# Side-chain substitutions in a minibinder against a DUF7352 protein

The binding site on this DUF7352 domain-containing protein from Micrococcaceae mixes greasy side chains with acidic and basic ones, across several strands and their neighboring loops. A binder must cover the nonpolar patches without stranding charges or polar backbone groups away from water. All structures here are computed, and the outcomes are judged from those models rather than measured.

Target sequence: MNRRIYRYELKVNDQAHEIPSGKIVHFTEYRNKHITHEHDRVEVWVEAQLDGDTWRAKTMGNQRVQVFGTGQRIPENAEHIASCLADRLVWHLYRFPEPPAGANQC

Starting 76-residue binder: NLPKYYYRYTLWVYDEKKESPVKVEMSKEERENREEAVEIARKLVAEGKEYHILVAKVRRSTGEVVGRSTLGAEDV

Each step modifies the best design so far and is compared with it. Substitutions are always in the binder, and target residues are labeled as such.

## 1. R68K

R68, on binder strand 4, rests on target N62 and P99, forms a salt bridge with target E98 and hydrogen-bonds to target P97 and N104. Lysine is predicted to be neutral and is not kept. It retains only the packing on N62 and P99, suggesting that arginine's polar bonds add little net benefit.

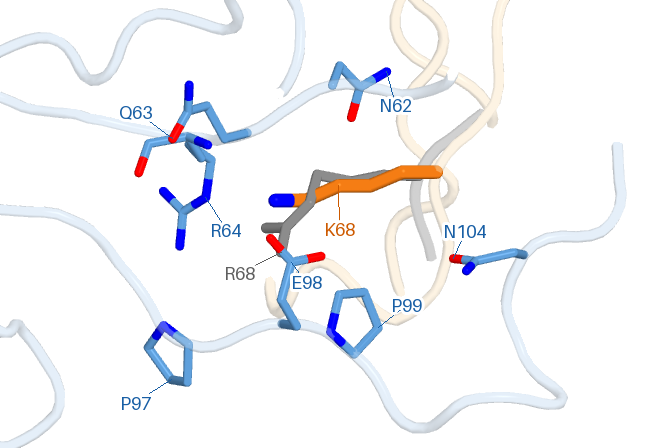
R68K near target N62, P97, E98 and P99, with the old side chain in gray, the new one in orange and target residues in blue. The close-ups each come from a single predicted structure, whose polar contacts are dashed; some don't hold up in repeat predictions, and the text doesn't count them.

## 2. K23V + T70D

K23 on strand 2 hydrogen-bonds to target H17, while T70 on strand 4 lies against target G61. The pair is predicted to be deleterious and is dropped. The model cannot place this binder reliably, so there are no new contacts to interpret and neither substitution can be singled out.

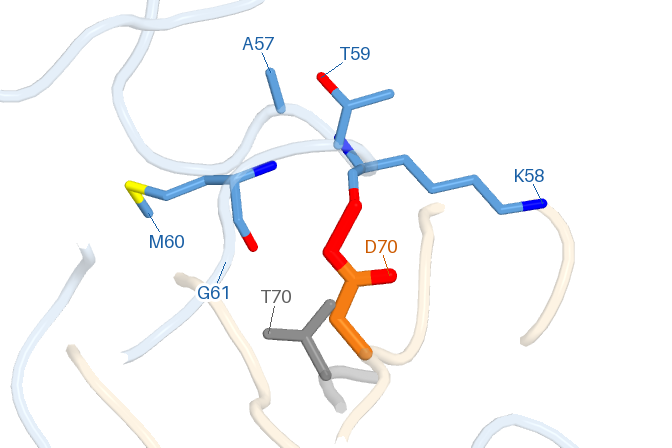
T70D beside target K58, T59, M60 and G61.

## 3. K23S

This step changes only K23, the partner of target H17. The predicted effect is neutral, and lysine stays. Serine makes no lasting contact with the target, so the hydrogen bond appears dispensable.

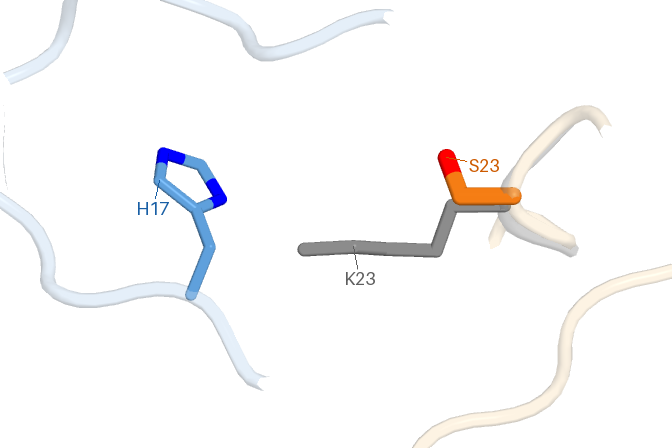
K23S and target H17.

## 4. R68L

Leucine replaces the arginine that reaches target N62, P97, E98, P99 and N104. The substitution is predicted to be strongly beneficial and is carried forward. L68 gives up the salt bridge and hydrogen bonds but packs against target N62, Q63, R64 and P99. Although most of these neighbors are polar, their carbon atoms probably form a surface that suits a compact hydrophobic group better than a long, charged one.

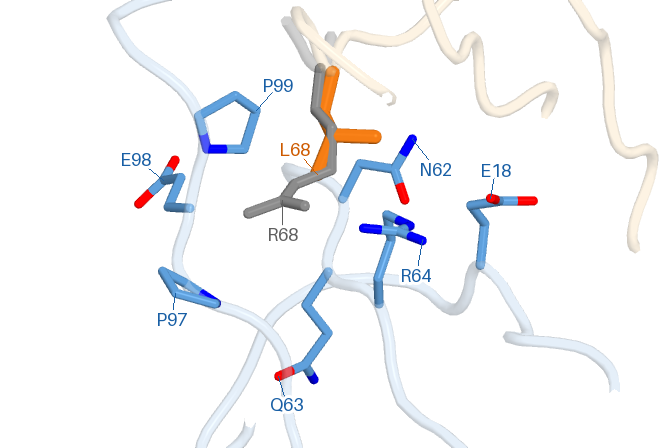
L68 and the original arginine among target N62, Q63, R64 and P99.

## 5. L54M

L54 on strand 3 sits against target E18, I19, P20 and N62. Methionine is predicted to be deleterious, so leucine remains. M54 touches the same residues, but neighboring V55 loses its backbone hydrogen bond to target N62, and binder E50 and H52 lose theirs to the backbone of target W55. The longer, unbranched side chain may disturb how the strand is seated.

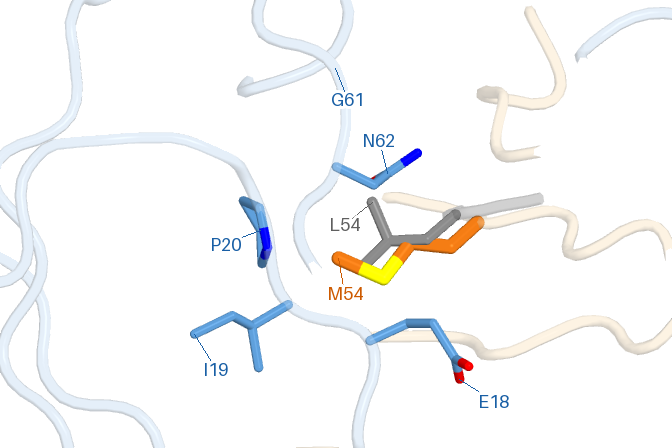
L54M against target E18, I19, P20 and N62.

## 6. D75G

D75, in the binder's C-terminal tail, has no persistent target partner. The change to glycine is predicted to be neutral and is not adopted. Glycine finds no partner either, as fits a position outside the interface.

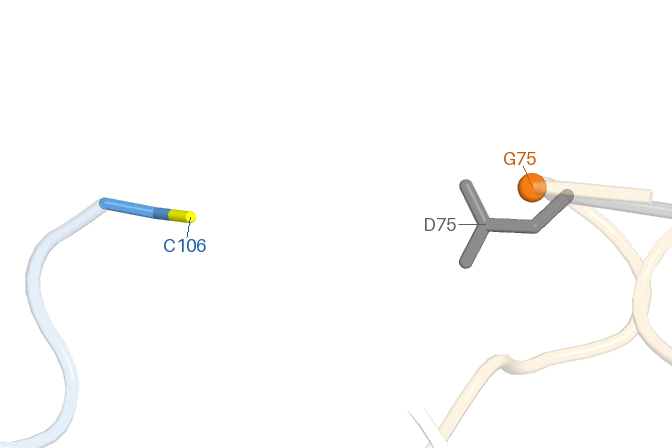
D75G with target C106.

## 7. H52Q + L54M

H52 on strand 3 contacts target W55, R56 and M60, and L54 covers target E18 to P20 and N62. Together the substitutions are predicted to be strongly deleterious, and they are discarded. Q52 adds hydrogen bonds to target Y8 and W55 but leaves R56, while M54 loses target I19. The penalty exceeds that of L54M alone, so the new polar bonds apparently fail to offset the altered packing.

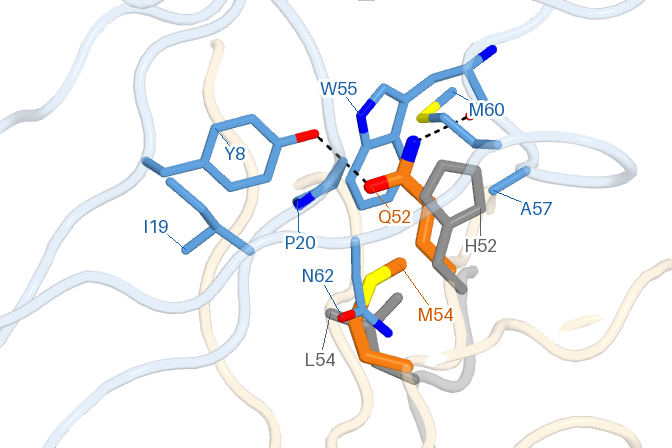
H52Q + L54M near target Y8, I19, P20, W55 and N62.

## 8. V55H

The backbone of V55, on strand 3, hydrogen-bonds to target N62. A histidine here is predicted to be deleterious, and valine is retained. H55 only grazes N62. Valine's branched side chain favors strand geometry and may help hold the backbone in position to bond.

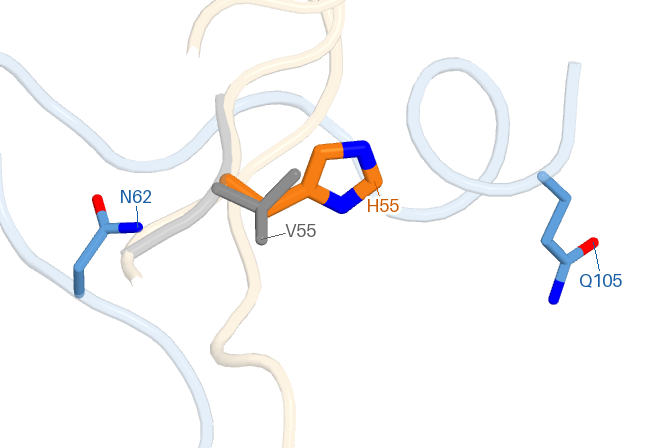
V55H with target N62 and Q105.

## 9. P21F

P21 on strand 2 lies against target Y6, Y8 and W55. Phenylalanine is predicted to be beneficial and joins the best design so far. F21 keeps the contacts with both tyrosines and pairs its backbone with target R7 and E9, although binder W12 and Y14 lose contact with target W55. Proline lacks an amide hydrogen, so replacing it probably lets this strand pair more fully with the target's.

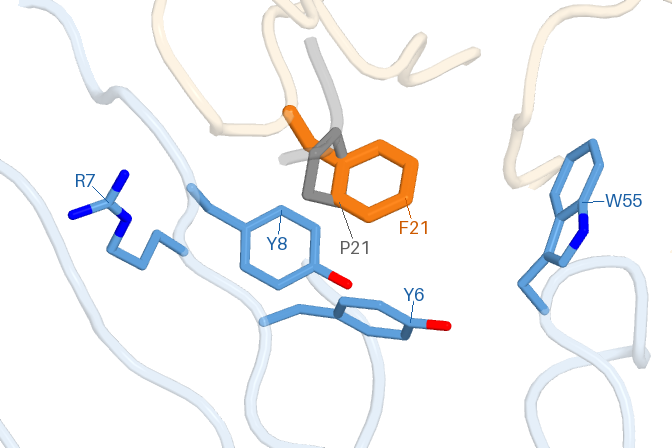
P21F alongside target Y6, R7, Y8 and W55.

## 10. H52Q + L54M

With F21 present, H52 packs against target Y6, Y8, P20 and T59 and hydrogen-bonds to Y8, while L54 has the same partners as before. The pair is again predicted to be strongly deleterious and is rejected. Q52 keeps only target Y8. M54 retains its neighbors, but the binder shifts and its W12 loses a hydrogen bond to the backbone of target E18, suggesting a disturbance that spreads beyond strand 3.

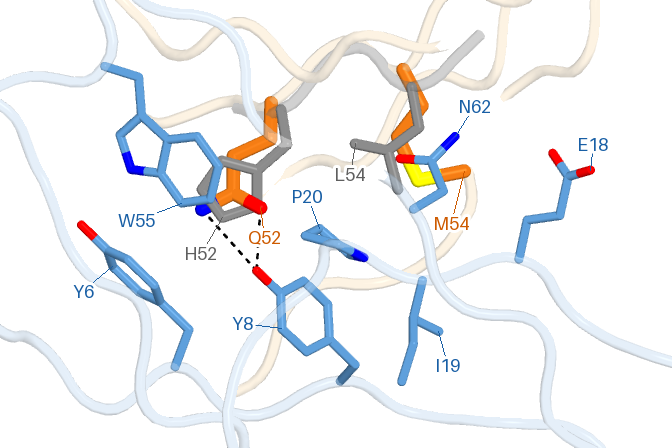
H52Q + L54M with target Y6, Y8, E18, I19, P20 and N62.

## 11. L54M + G67D

L54 contacts target E18 to P20 and N62, whereas G67 on strand 4 only brushes target P99, A103 and N104. The predicted result is strongly deleterious, and neither change is kept. The binder moves, M54 loses target N62, and D67 ends up just touching target T59. Methionine probably contributes, given step 5, but the aspartate's share is unresolved.

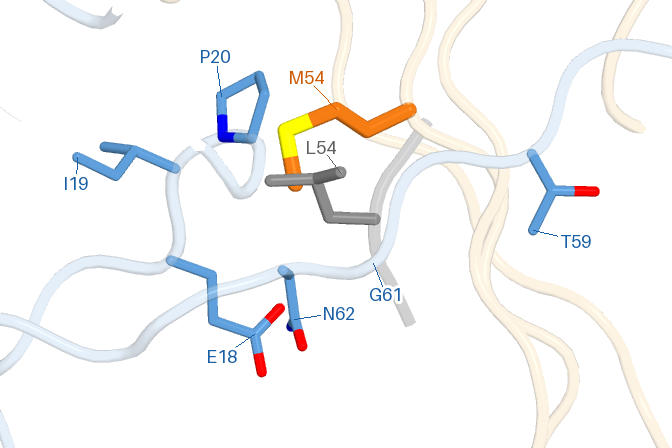
L54M beside target E18, I19, P20 and N62.

## 12. G72P

G72, in the binder's tail, lightly touches target K58. Proline is predicted to be neutral, and glycine stays. P72 has no stable target contact, and the salt bridge from binder E74 to target K58 disappears. That bridge seems to matter little, though small gains in packing elsewhere may compensate.

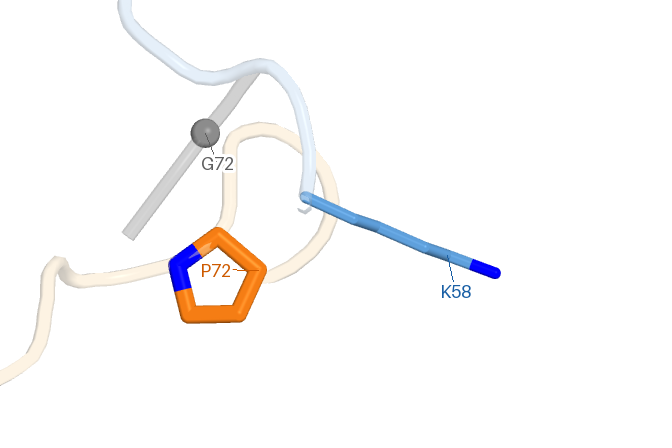
G72P and target K58.

## 13. V65E

V65, in the loop before strand 4, leans on target R64. Glutamate is predicted to be strongly deleterious and is not retained. It forms no salt bridge with R64 and instead lies near target E18, and the binder shifts. Repulsion between the acids, together with the lost packing, is the likely cause.

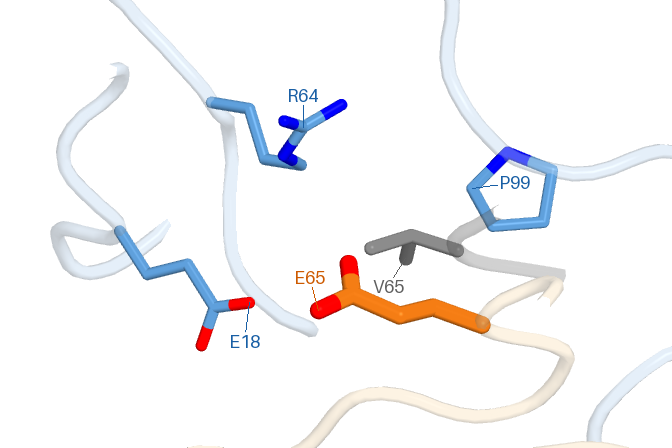
V65E near target E18, R64 and P99.

## 14. K57Q + L68F

K57 on strand 3 makes only glancing contact with target A103, Q105 and C106, while L68 packs against target N62, R64 and P99. This combination is predicted to be strongly deleterious and is set aside. Q57 still skims Q105. F68 reaches further, to target E18 and G61, but the binder is displaced and its H52 loses target P20. The ring may be too bulky, although K57Q cannot be excluded as a cause.

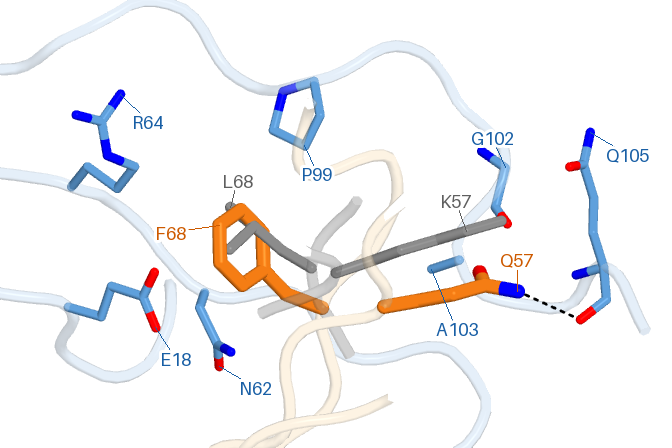
K57Q + L68F with target E18, N62, R64, P99 and Q105.

## 15. S20I + G67D

S20 on strand 2 touches only target R7, and G67 sits at the fringe of target P99, A103 and N104. The pair is predicted to be beneficial, and both substitutions are carried forward. I20 spreads over target R7, Y8, E9, Y30 and E43, whereas D67 just reaches P99. Binder E19 loses its salt bridge to target R7. The broader packing of a strand-favoring isoleucine is a plausible explanation, but neither change is tested alone.

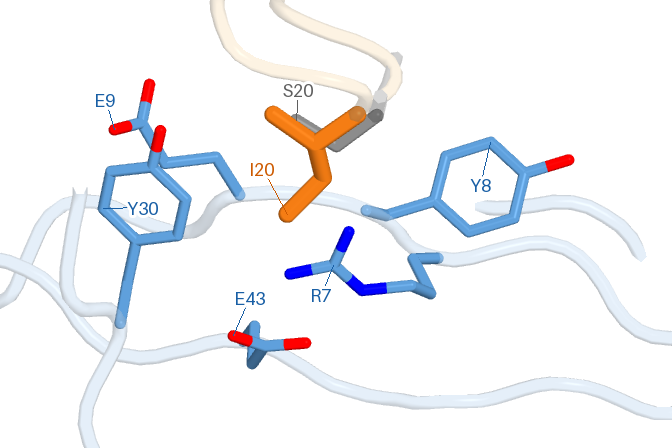
S20I against target R7, Y8, E9, Y30 and E43.

## 16. H52Q + L54M

In the updated binder, H52 contacts target Y6, Y8, P20 and T59, and L54 still covers target E18 to P20 and N62. Once more the prediction is strongly deleterious, and the pair is dropped. Q52 holds target Y8 and W55, M54 loses target N62, and the binder shifts. Binder W12 and V55 lose their hydrogen bonds to target E18 and N62, so the improved design appears no better able to absorb these changes.

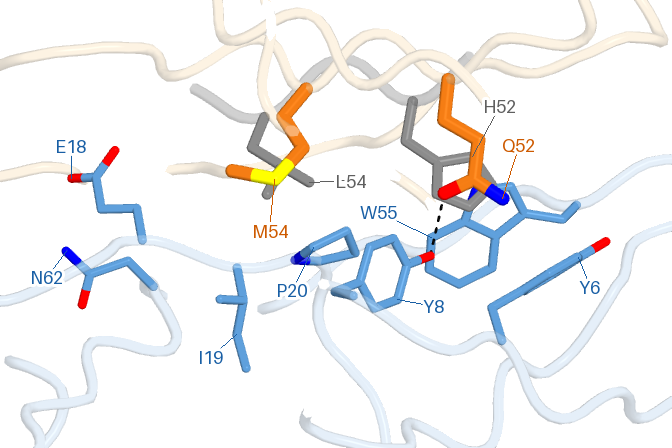
H52Q + L54M among target Y6, Y8, P20, W55 and N62.

## 17. L54M

Here L54, against target E18 to P20 and N62, is changed by itself. The substitution is predicted to be deleterious, though less so than the preceding pair, and is not kept. M54 loses N62, the binder moves, and the same W12 and V55 hydrogen bonds break. As in step 5, the position seems to need leucine's shape as well as its hydrophobicity.

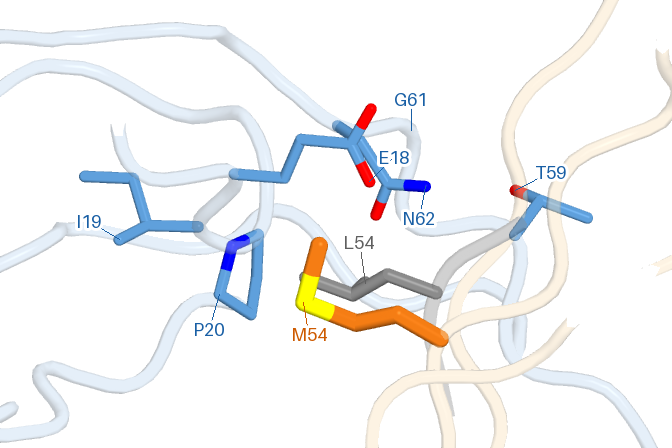
L54M with target E18, I19, P20 and N62.

## 18. E36K + H52Q

E36 on helix 2 has no regular target contact, while H52 packs against target Y6, P20 and T59 and hydrogen-bonds to target Y8. The pair is predicted to be neutral and is not adopted. K36 also stays clear of the target, and Q52 keeps Y8 and T59. Glutamine therefore seems tolerable while L54 is present, even though it deepens the penalty of methionine.

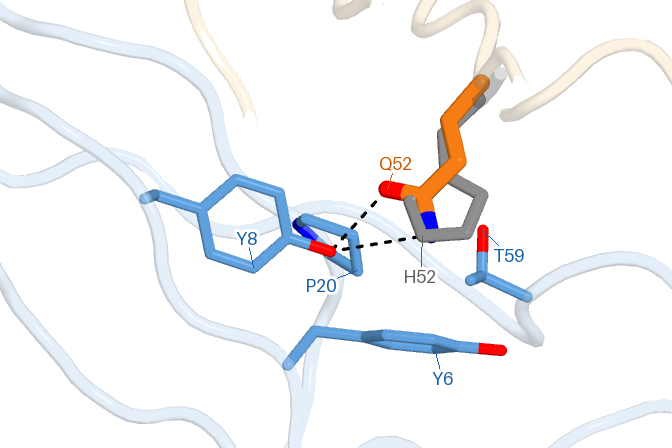
H52Q with target Y6, Y8, P20 and T59.

## The resulting design

The best design overall carries S20I + P21F + G67D + R68L. It is predicted to bind much better than the starting design, and its interface is modeled with confidence.

Final sequence: NLPKYYYRYTLWVYDEKKEIFVKVEMSKEERENREEAVEIARKLVAEGKEYHILVAKVRRSTGEVVDLSTLGAEDV

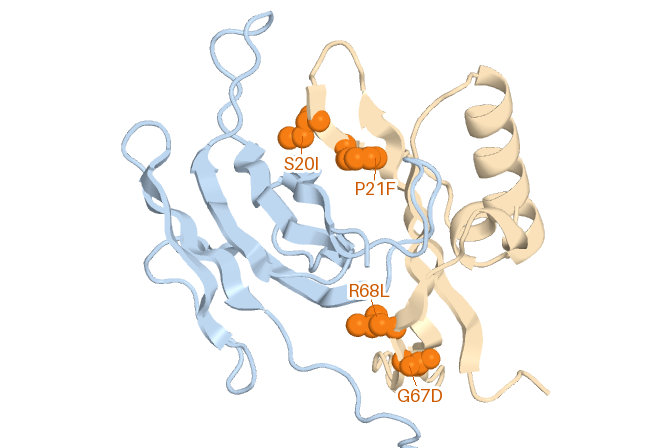
The final complex, with the target in pale blue, the binder in pale orange and side chains that differ from the start as orange spheres.

## What the target asks of a binder

The predictions favor backbone hydrogen bonding supported by well-fitted hydrophobic side chains. Along target R7 to E9, they favor a binder strand that is free to pair, with phenylalanine rather than proline at position 21 and probably isoleucine at 20. Binder W12, never varied, packs against target Y8, L10 and I19.

Around target N62, the models favor leucine at binder position 54 against target E18 to P20, valine at 55 for the backbone bond, and leucine at 68 against target N62 to R64 and P99. Binder position 52 hydrogen-bonds to target Y8, and histidine is the safer choice there. Binder positions 23, 36, 72 and 75 each tolerate at least one replacement.

The predictions argue against methionine at binder position 54, especially with glutamine at 52, histidine at 55, an acid at 65 near target E18 and, less certainly, an aromatic ring at 68. Peripheral salt bridges appear expendable, while close packing that preserves the backbone bonds is consistently favored.